User: How can a small protein hold a site that combines an exposed strand edge, greasy side chains and a charged rim? The target is FAD synthase from Nitrososphaerota, possibly just one domain, and the binder is a 66-residue minibinder.

Target: MLKSSKRVILSSIYVSQIDGTNPIERIKEKTAWSDDQINSEIDDLIKNQFVNEDKKSLTESGRSSLKVVLAGGVFDIIHPGHIYTLNAAKELGDVLVVVVATDNTTVKMKKRQPLHSQEQRQELVNSLSMVDLCLIGQEEKKSI

Starting binder: QFLSPLEEVDFPGRTVIFVFAGKFSKEDLEEMFEEAKKALKKLLPDFTEEQLEEILEKFREALEAN

Predicted starting complex, target first:
């Protein structure tokens, strides 16, 4: 069974693989650990074959140890109900990813423009402590 | 009210749980499923389009059962 400290490292590497950020800096922000502590934990995870030797990607075993929760919504004006729902969602797994609906999809569903743009809604949701990653949805489009 | 039905999907070592924040009609959820598929492609880059559609269908079935 992995300890919570190792799960924070695994989830941080996972998210950094998706958004292209530096996993060490993400771990420092979440834990306030020293570089030595972080490197020691990562070395243990490499030894146990959860993290690849590049320290930037998970092995199949590392990825399989994580539960990913996907939460969707509009999140136009964040209110206590959103916070309760996102905290409950985070408790279900190790990584909480939130997808905010695009402006177009919001108009189709609500029959009016959102007060905040999809980028503003993404920025606000990303600022919430329980949210590990916030993505903007994407309508069906032809690929080139 | 703030939690939708949950569906765990188990493809070789992948557990994904879906939650929707808010009340949405069946028609609204269909619009959100297409956007969710794009997010799933980023979260599960190894999965084929067919596997992603299977995940969404299992979630859709769970919503209809409740």
């Amino acid at each position: 069974m992995l300890k919570s400290s190792k799960r924070v490292i695994l989830s941080s590497i996972y998210v950094s693989q998706i958004d292209g950020t530096n996993p060490i800096e993400r771990i420092k922000e979440k834990t306030a650990w020293s570089d030595d502590q972080i490197n020691s934990e990562i070395d243990d995870l490499i030894k146990n074959q959860f993290v690849n030797e590049d320290k930037k990607s998970l092995t199949e075993s590392g990825r399989s140890s994580l539960k990913v929760v996907l939460a969707g919504g509009v999140f136009d004006i964040i209110h206590p109900g959103h916070i309760y729902t996102l905290n409950a969602a985070k408790e279900l797994g190790d990584v909480l990813v939130v997808v905010v609906a695009t402006d177009n999809t919001t108009v189709k569903m609500k029959k009016r423009q959102p007060l905040h743009s999809q980028e503003q809604r993404q920025e606000l949701v990303n600022s919430l402590s329980m949210v590990d990653l916030c993505l903007i949805g994407q309508e069906e489009k032809k690929s080139i | 009210q703030f939690l939708s039905p949950l569906e765990e999907v188990d493809f070789p070592g992948r557990t994904v749980i879906f939650v929707f924040a808010g009340k949405f009609s069946k028609e609204d959820l269909e619009e959100m499923f297409e956007e969710a598929k794009k997010a799933l492609k980023k979260l599960l880059p190894d999965f084929t389009e067919e596997q992603l559609e299977e995940i969404l269908e299992k979630f859709r079935e769970a919503l209809e059962a409740n």

Model: It has to satisfy backbone hydrogen bonds, cover nonpolar surface and accommodate the charges. The starting binder pairs its second strand with target Val68, Leu70 and Gly72, and lays its first helix alongside. All structures here, and all gains or losses in binding, are computed rather than measured.

Each round is compared with the reference, the best design so far. Replacements are always in the binder, and the residues they contact are the target's.

User: Binder Val19 pairs with the target strand and touches Ala71, while Leu44 grazes Arg63. Will V19L/L44E let the binder engage more strongly?

Model: Yes, more strongly, by prediction, and this becomes the reference. Leu19 keeps the same contacts, while Glu44 hydrogen-bonds to target Tyr14 and forms a salt bridge with Arg63. An acid plausibly suits that polar spot, though the replacements aren't tested separately.

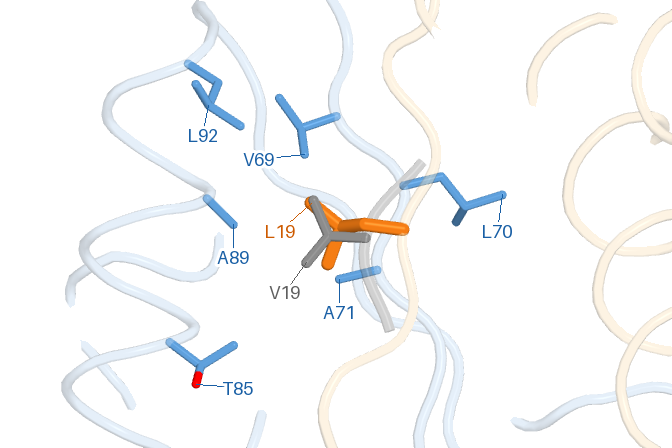
V19L near target Ala71 and Ala89, with the old side chain gray, the new one orange and target residues blue. Here and below, any dashes link polar atoms that lie close in one sampled model; the text follows the consensus of the predictions, so the two can differ.

User: Binder Arg14 forms a salt bridge with Glu60, Ala21 touches Phe75 and Thr85, Phe24 touches Met109, and Glu35 hydrogen-bonds to Thr102 and Thr105. What's the likely effect of R14Q/A21L/F24Q/E35N?

Model: Likely a large loss in binding, with no reliable pose. Removing a charge pair, an aromatic contact or those hydrogen bonds could each contribute.

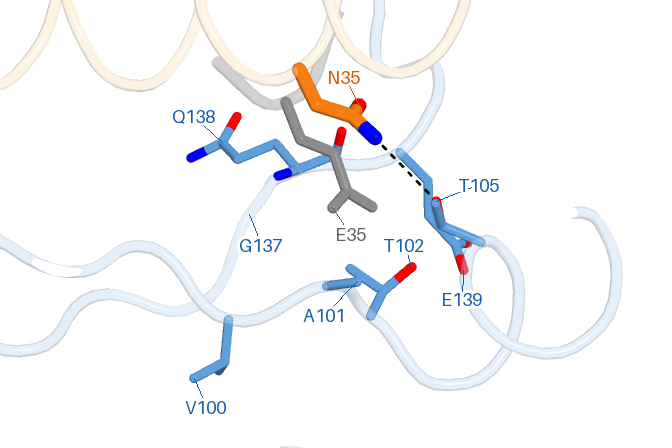
E35N with target Thr102, Thr105 and Gln138.

User: Binder Phe20 rests on Gly72, Leu40 on Leu70, and Lys42 on Ile18 and Leu135, while Glu44 holds Tyr14 and Arg63. After F20Y/L40E/K42E/E44M, does the binder attach better?

Model: No, it is predicted to attach far less well, and cannot be placed confidently. Putting acids against greasy surface while removing a salt bridge is a plausible cause.

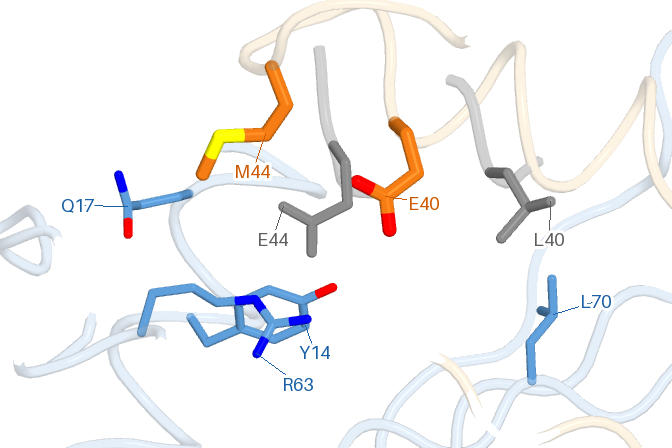
E44M and L40E, laid onto the earlier design's pose, with target Tyr14, Arg63 and Leu70.

User: Binder Arg14 still pairs with Glu60, and Glu35 with Thr102 and Thr105. Will R14Y/E35T strengthen engagement?

Model: No, predicted binding is far weaker, again without a dependable pose. Threonine, like asparagine, may be too short to reach Glu35's partners, but both variants also lose Arg14.

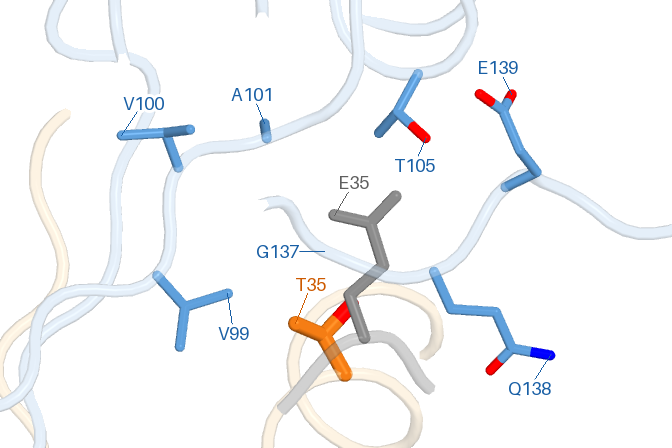
E35T with target Ala101, Thr105 and Gln138.

User: Binder Phe18 lies against Leu70, and Lys38 against Gln138 and Glu139. What's the likely effect of F18Q/K38G?

Model: Likely a large loss. The pose shifts, Gln18 meets Leu70 through a backbone hydrogen bond instead of packing, and Gly38 scarcely reaches Gln138. Lost nonpolar cover and a glycine-loosened helix could both matter.

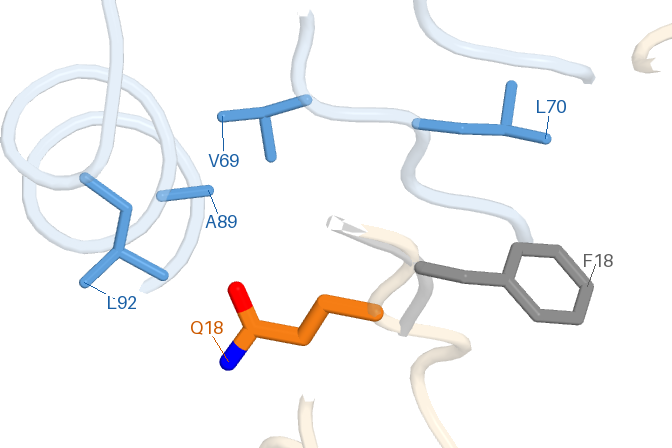
F18Q with target Val69 and Leu70.

User: Binder Phe18 covers Leu70, which Ala36 only grazes. Glu34 sits near Glu140, and Glu35 bonds to Thr102 and Thr105 beside Glu139. Does F18L/E34I/E35H/A36F improve attachment?

Model: Yes, the model has it attaching better, making a new reference. Leu18 retains Leu70, Phe36 covers Leu70 and Gly72, and Ile34 touches Glu139 and Glu140. His35 hydrogen-bonds to Thr105 and the backbones of Thr102 and Gln138. Less acid beside an acidic loop and fuller packing probably help, though the credit is shared.

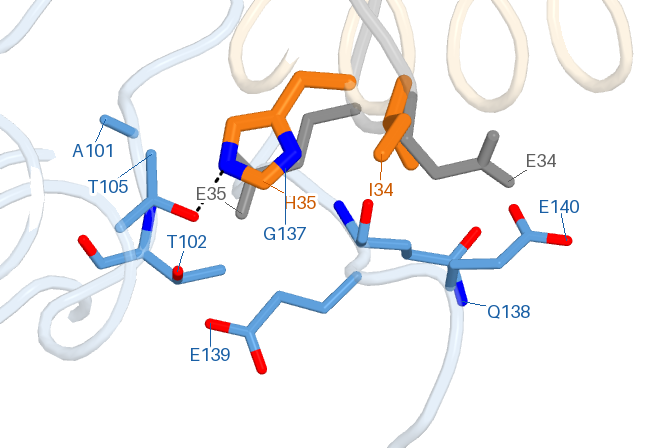
E35H and E34I with target Thr102, Thr105, Gln138, Glu139 and Glu140.

User: Binder Thr15 touches Lys67 and pairs with Val68, while Lys38 touches Gln138. Will T15E/K38R make binding stronger?

Model: No, it is expected to be about as strong, so the reference stays. Arg38 keeps Gln138, and Glu15 adds a salt bridge to Lys67, perhaps too exposed to water to count for much.

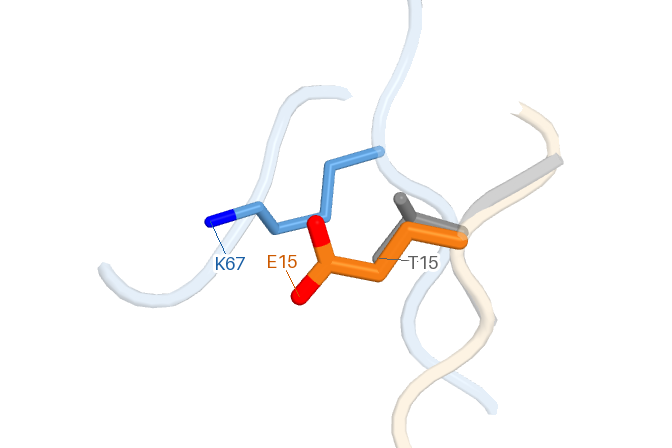
T15E with target Lys67.

User: Binder Leu3 grazes Thr85, Phe24 and Asp28 touch Met109, and Ala39 touches Leu70 and Val99. What's the likely effect of L3F/F24W/D28P/A39W?

Model: Likely a loss. Trp24 adds Gly73 and Val74, Pro28 adds Lys108, and Trp39 reaches Ile18, Leu135 and Gln138. But Phe3 finds no steady partner, and binder Met32 and Ile34 lose contacts. Bulk or proline may disturb how the helix sits.

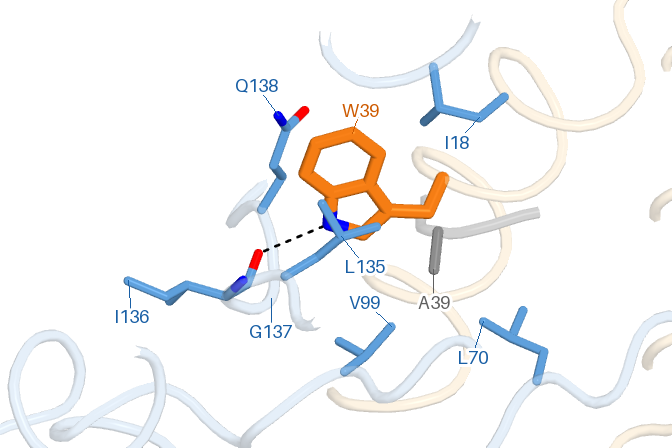
A39W with target Ile18, Val99, Leu135 and Gln138.

User: Binder Gly13 makes a backbone hydrogen bond to Ser64, and Glu44 holds Tyr14 and Arg63. After G13M/E44K, is attachment better?

Model: No, it is predicted to be far worse, with no trustworthy pose. Lys44 would face positive Arg63, and the loop may need glycine's flexibility at 13.

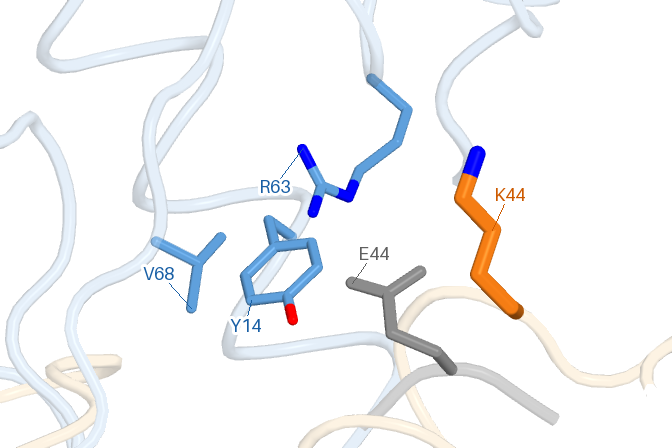
E44K, laid onto the earlier design's pose, with target Tyr14 and Arg63.

User: Binder Asp28 touches Met109, and Glu31 forms a salt bridge with Lys108. Will D28E/E31A tighten the hold?

Model: No, computed binding is about the same, and neither is kept. Glu28 still touches Met109, while Ala31 only skims Thr105 and Met109. That salt bridge appears dispensable.

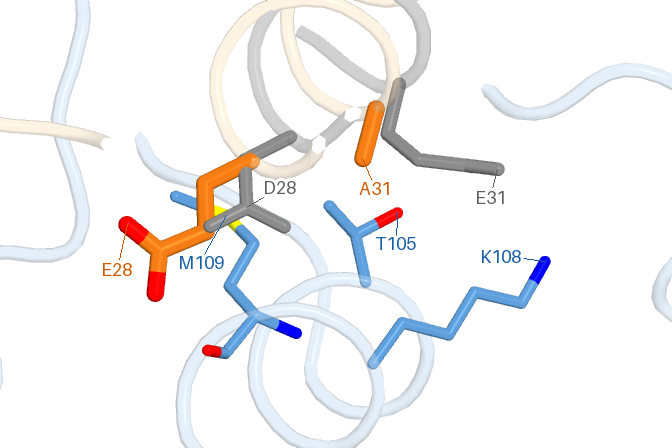
E31A and D28E with target Thr105, Lys108 and Met109.

User: Binder Leu6 touches Leu92, while Ala21 pairs with Gly72 and touches Phe75. What's the likely effect of L6V/A21I?

Model: Likely a gain, and this becomes the reference. Val6 retains Leu92, while Ile21 keeps its contacts and adds Ala71, Thr85 and Leu86. A branched, strand-friendly side chain plausibly fills this hollow, although Val6 may contribute. Leucine at 21 appears in a far weaker variant, but with three other replacements.

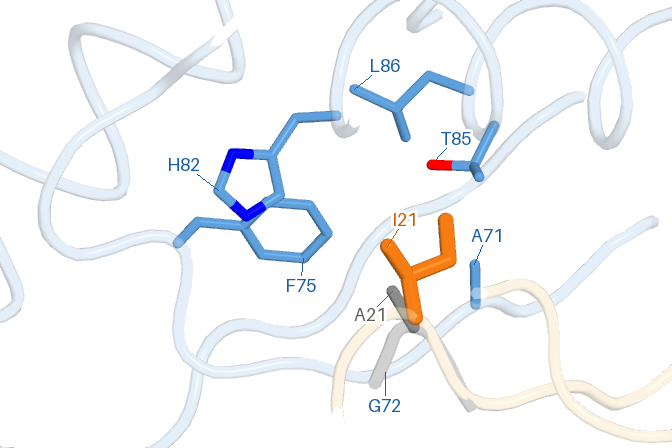
A21I with target Ala71, Phe75, Thr85 and Leu86.

User: Binder Leu19 touches Ala71 and Ala89, and Asp28 touches Met109. Does the binder attach better after L19Y/D28E?

Model: No, less well, according to the model. Glu28 keeps Met109 and Tyr19 adds Thr85 and Leu92, but binder Leu3 loses Thr85 and Leu43 its hydrogen bond to target Tyr14. Since D28E seems tolerated earlier, tyrosine may be too large or polar here.

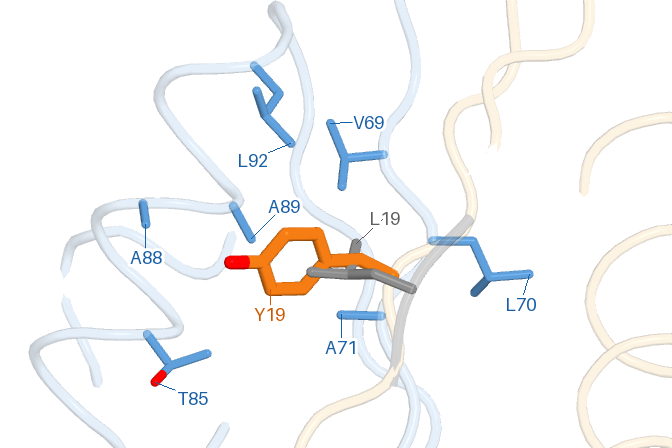
L19Y with target Ala71, Thr85, Ala89 and Leu92.

User: Binder Ile34 touches Glu139 and Glu140, and Phe36 covers Leu70 and Gly72. Will I34K/F36Q give stronger engagement?

Model: No, about as strong by prediction, leaving the reference unchanged. Lys34 hardly reaches Glu140. Gln36 still touches Leu70 and hydrogen-bonds to its backbone, perhaps offsetting the lost ring.

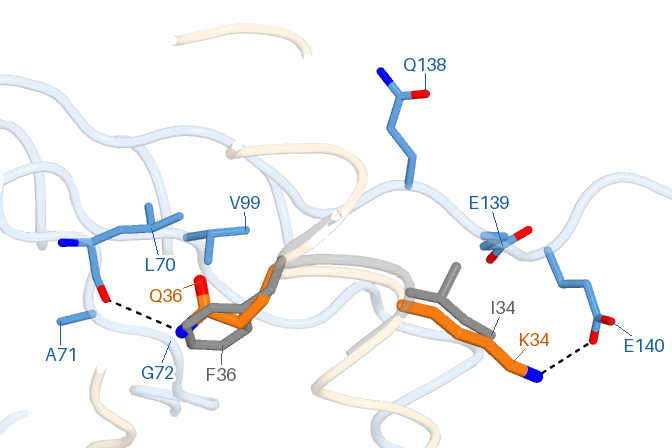
F36Q and I34K with target Leu70, Gly72, Glu139 and Glu140.

User: Binder Pro12 grazes Glu60, and Asp28 touches Met109. What's the likely effect of P12G/D28G?

Model: Likely a gain, giving a new reference. Both glycines merely brush the target, Gly12 at Glu60 and Ser64, Gly28 at Thr105, Lys108 and Met109. Binder Gln1 gains a hydrogen bond to His82, but so it does in the unimproved previous round. The contacts don't explain this gain.

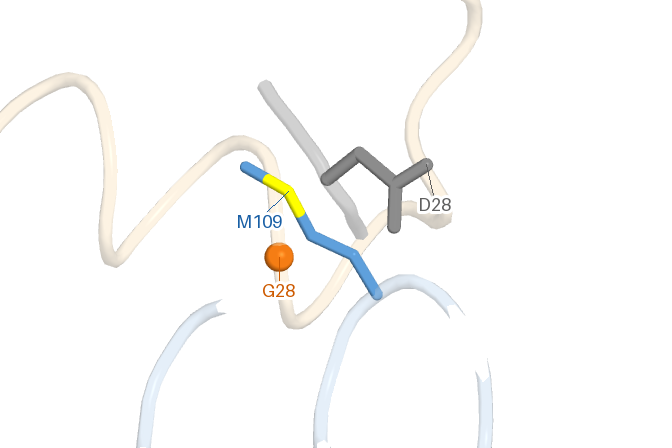
D28G with target Met109.

User: Binder Arg14 pairs with Glu60 beside like-charged Arg63. Leu43 touches Ile18 and Val97, its backbone bonded to target Tyr14. Does R14Y/L43T improve attachment?

Model: No, it is expected to attach about as before, and isn't kept. The binder's new tyrosine rests on Glu60, Arg63 and Ser64, while Thr43 loses Val97 but keeps the rest. Arg14 thus seems replaceable, which points to position 35 in the R14Y/E35T loss, although the surrounding design differs.

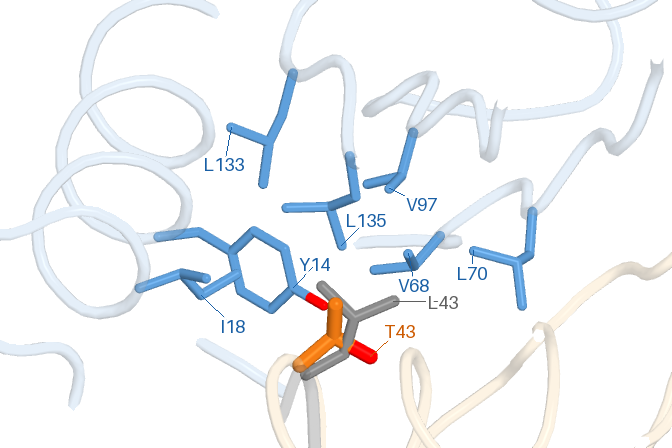
L43T with target Tyr14, Ile18 and Val97.

User: Binder Ile34 touches Glu139 and Glu140, while Glu53 has no lasting contact. Will I34K/E53D strengthen binding?

Model: No, predicted strength is about the same. Neither new side chain holds the target steadily, suggesting Ile34's contacts contribute little.

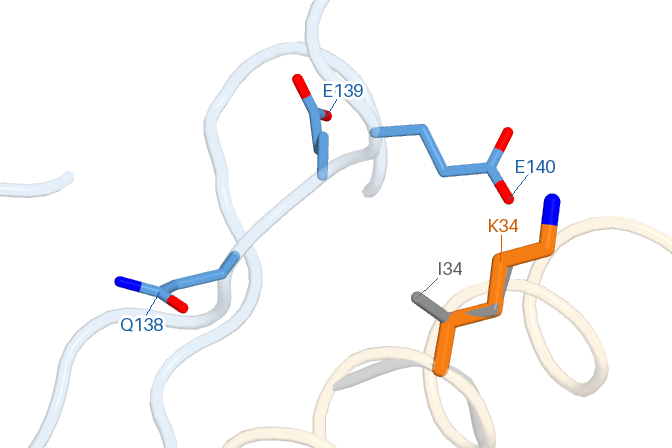
I34K with target Gln138, Glu139 and Glu140.

User: Binder Val16 grazes Arg63 and Val68, and Ile34 again starts against Glu139 and Glu140. What's the likely effect of V16I/I34K?

Model: Likely no real change. Ile16 grazes the same residues and Lys34 just brushes Gln138, so both positions look peripheral.

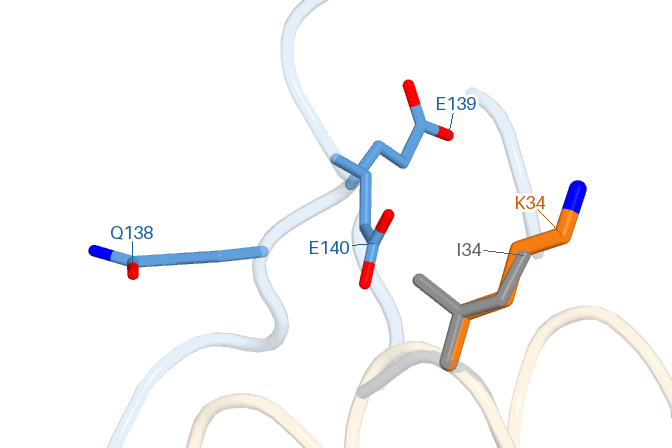
I34K beside the target loop from Gln138 to Glu140.

User: Binder Ile34 lies on that acidic loop, where Lys38 touches Gln138 and forms a salt bridge with Glu140. After I34K/K38E, does the binder attach better?

Model: No, about as before in the prediction, so the reference stands. Lys34 skims Gln138 and Glu140, and Glu38 keeps Gln138 without the salt bridge. Position 38 accepts either charge, perhaps because it is exposed.

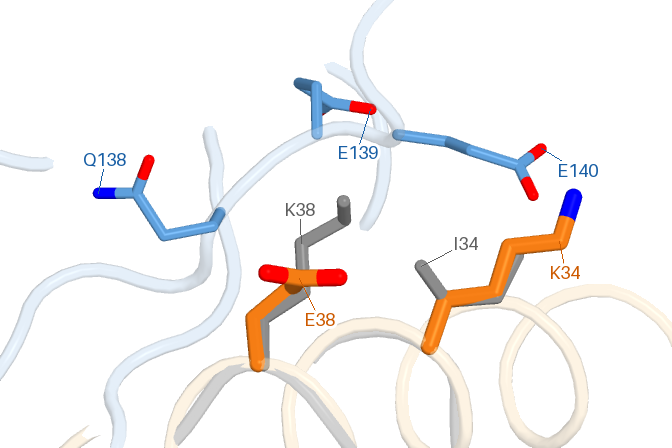
I34K and K38E with target Gln138, Glu139 and Glu140.

User: Which design is best overall?

Model: The reference carrying L6V/P12G/F18L/V19L/A21I/D28G/E34I/E35H/A36F/L44E. It is predicted to bind far better than the start, with a confidently modelled interface.

Final binder: QFLSPVEEVDFGGRTVILLFIGKFSKEGLEEMFIHFKKALKKLEPDFTEEQLEEILEKFREALEAN

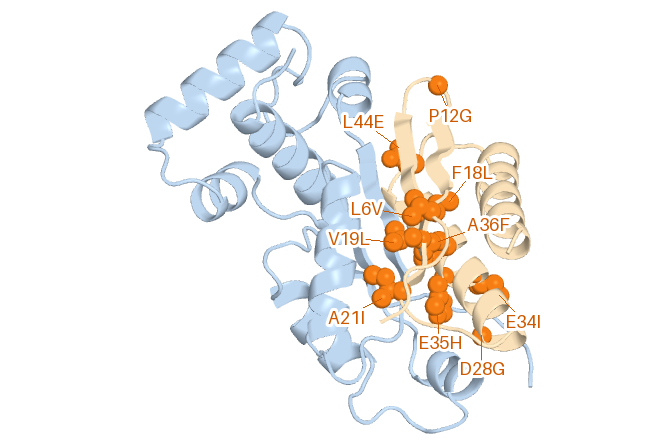
The whole final complex, with the target pale blue, the binder pale orange and side chains that differ from the start as orange spheres.

User: What does this target want from a binder?

Model: The predictions favor a strand whose positions 15, 17, 19 and 21 pair with target Val68, Leu70 and Gly72. They favor medium aliphatic side chains along it, with Leu19 toward Ala71 and Ala89, and Ile21 toward Phe75 and Leu86. Target Leu70 is best covered by nonpolar residues at binder positions 18 and 40, while 36 accepts phenylalanine or glutamine.

Two polar anchors are favored: His35, reaching target Thr102, Thr105 and Gln138, and Glu44, facing target Tyr14 and Arg63. Glycines at 12 and 28 help as a pair for unclear reasons, while charges at 15, 31, 34 and 38 seem to matter little.

The predictions disfavor designs with short polar residues at 35, lysine at 44, glutamine at 18, acid at 40, glycine at 38, methionine at 13, or large rings at 19 and 39. Each comes with other replacements, so these warnings remain inferences.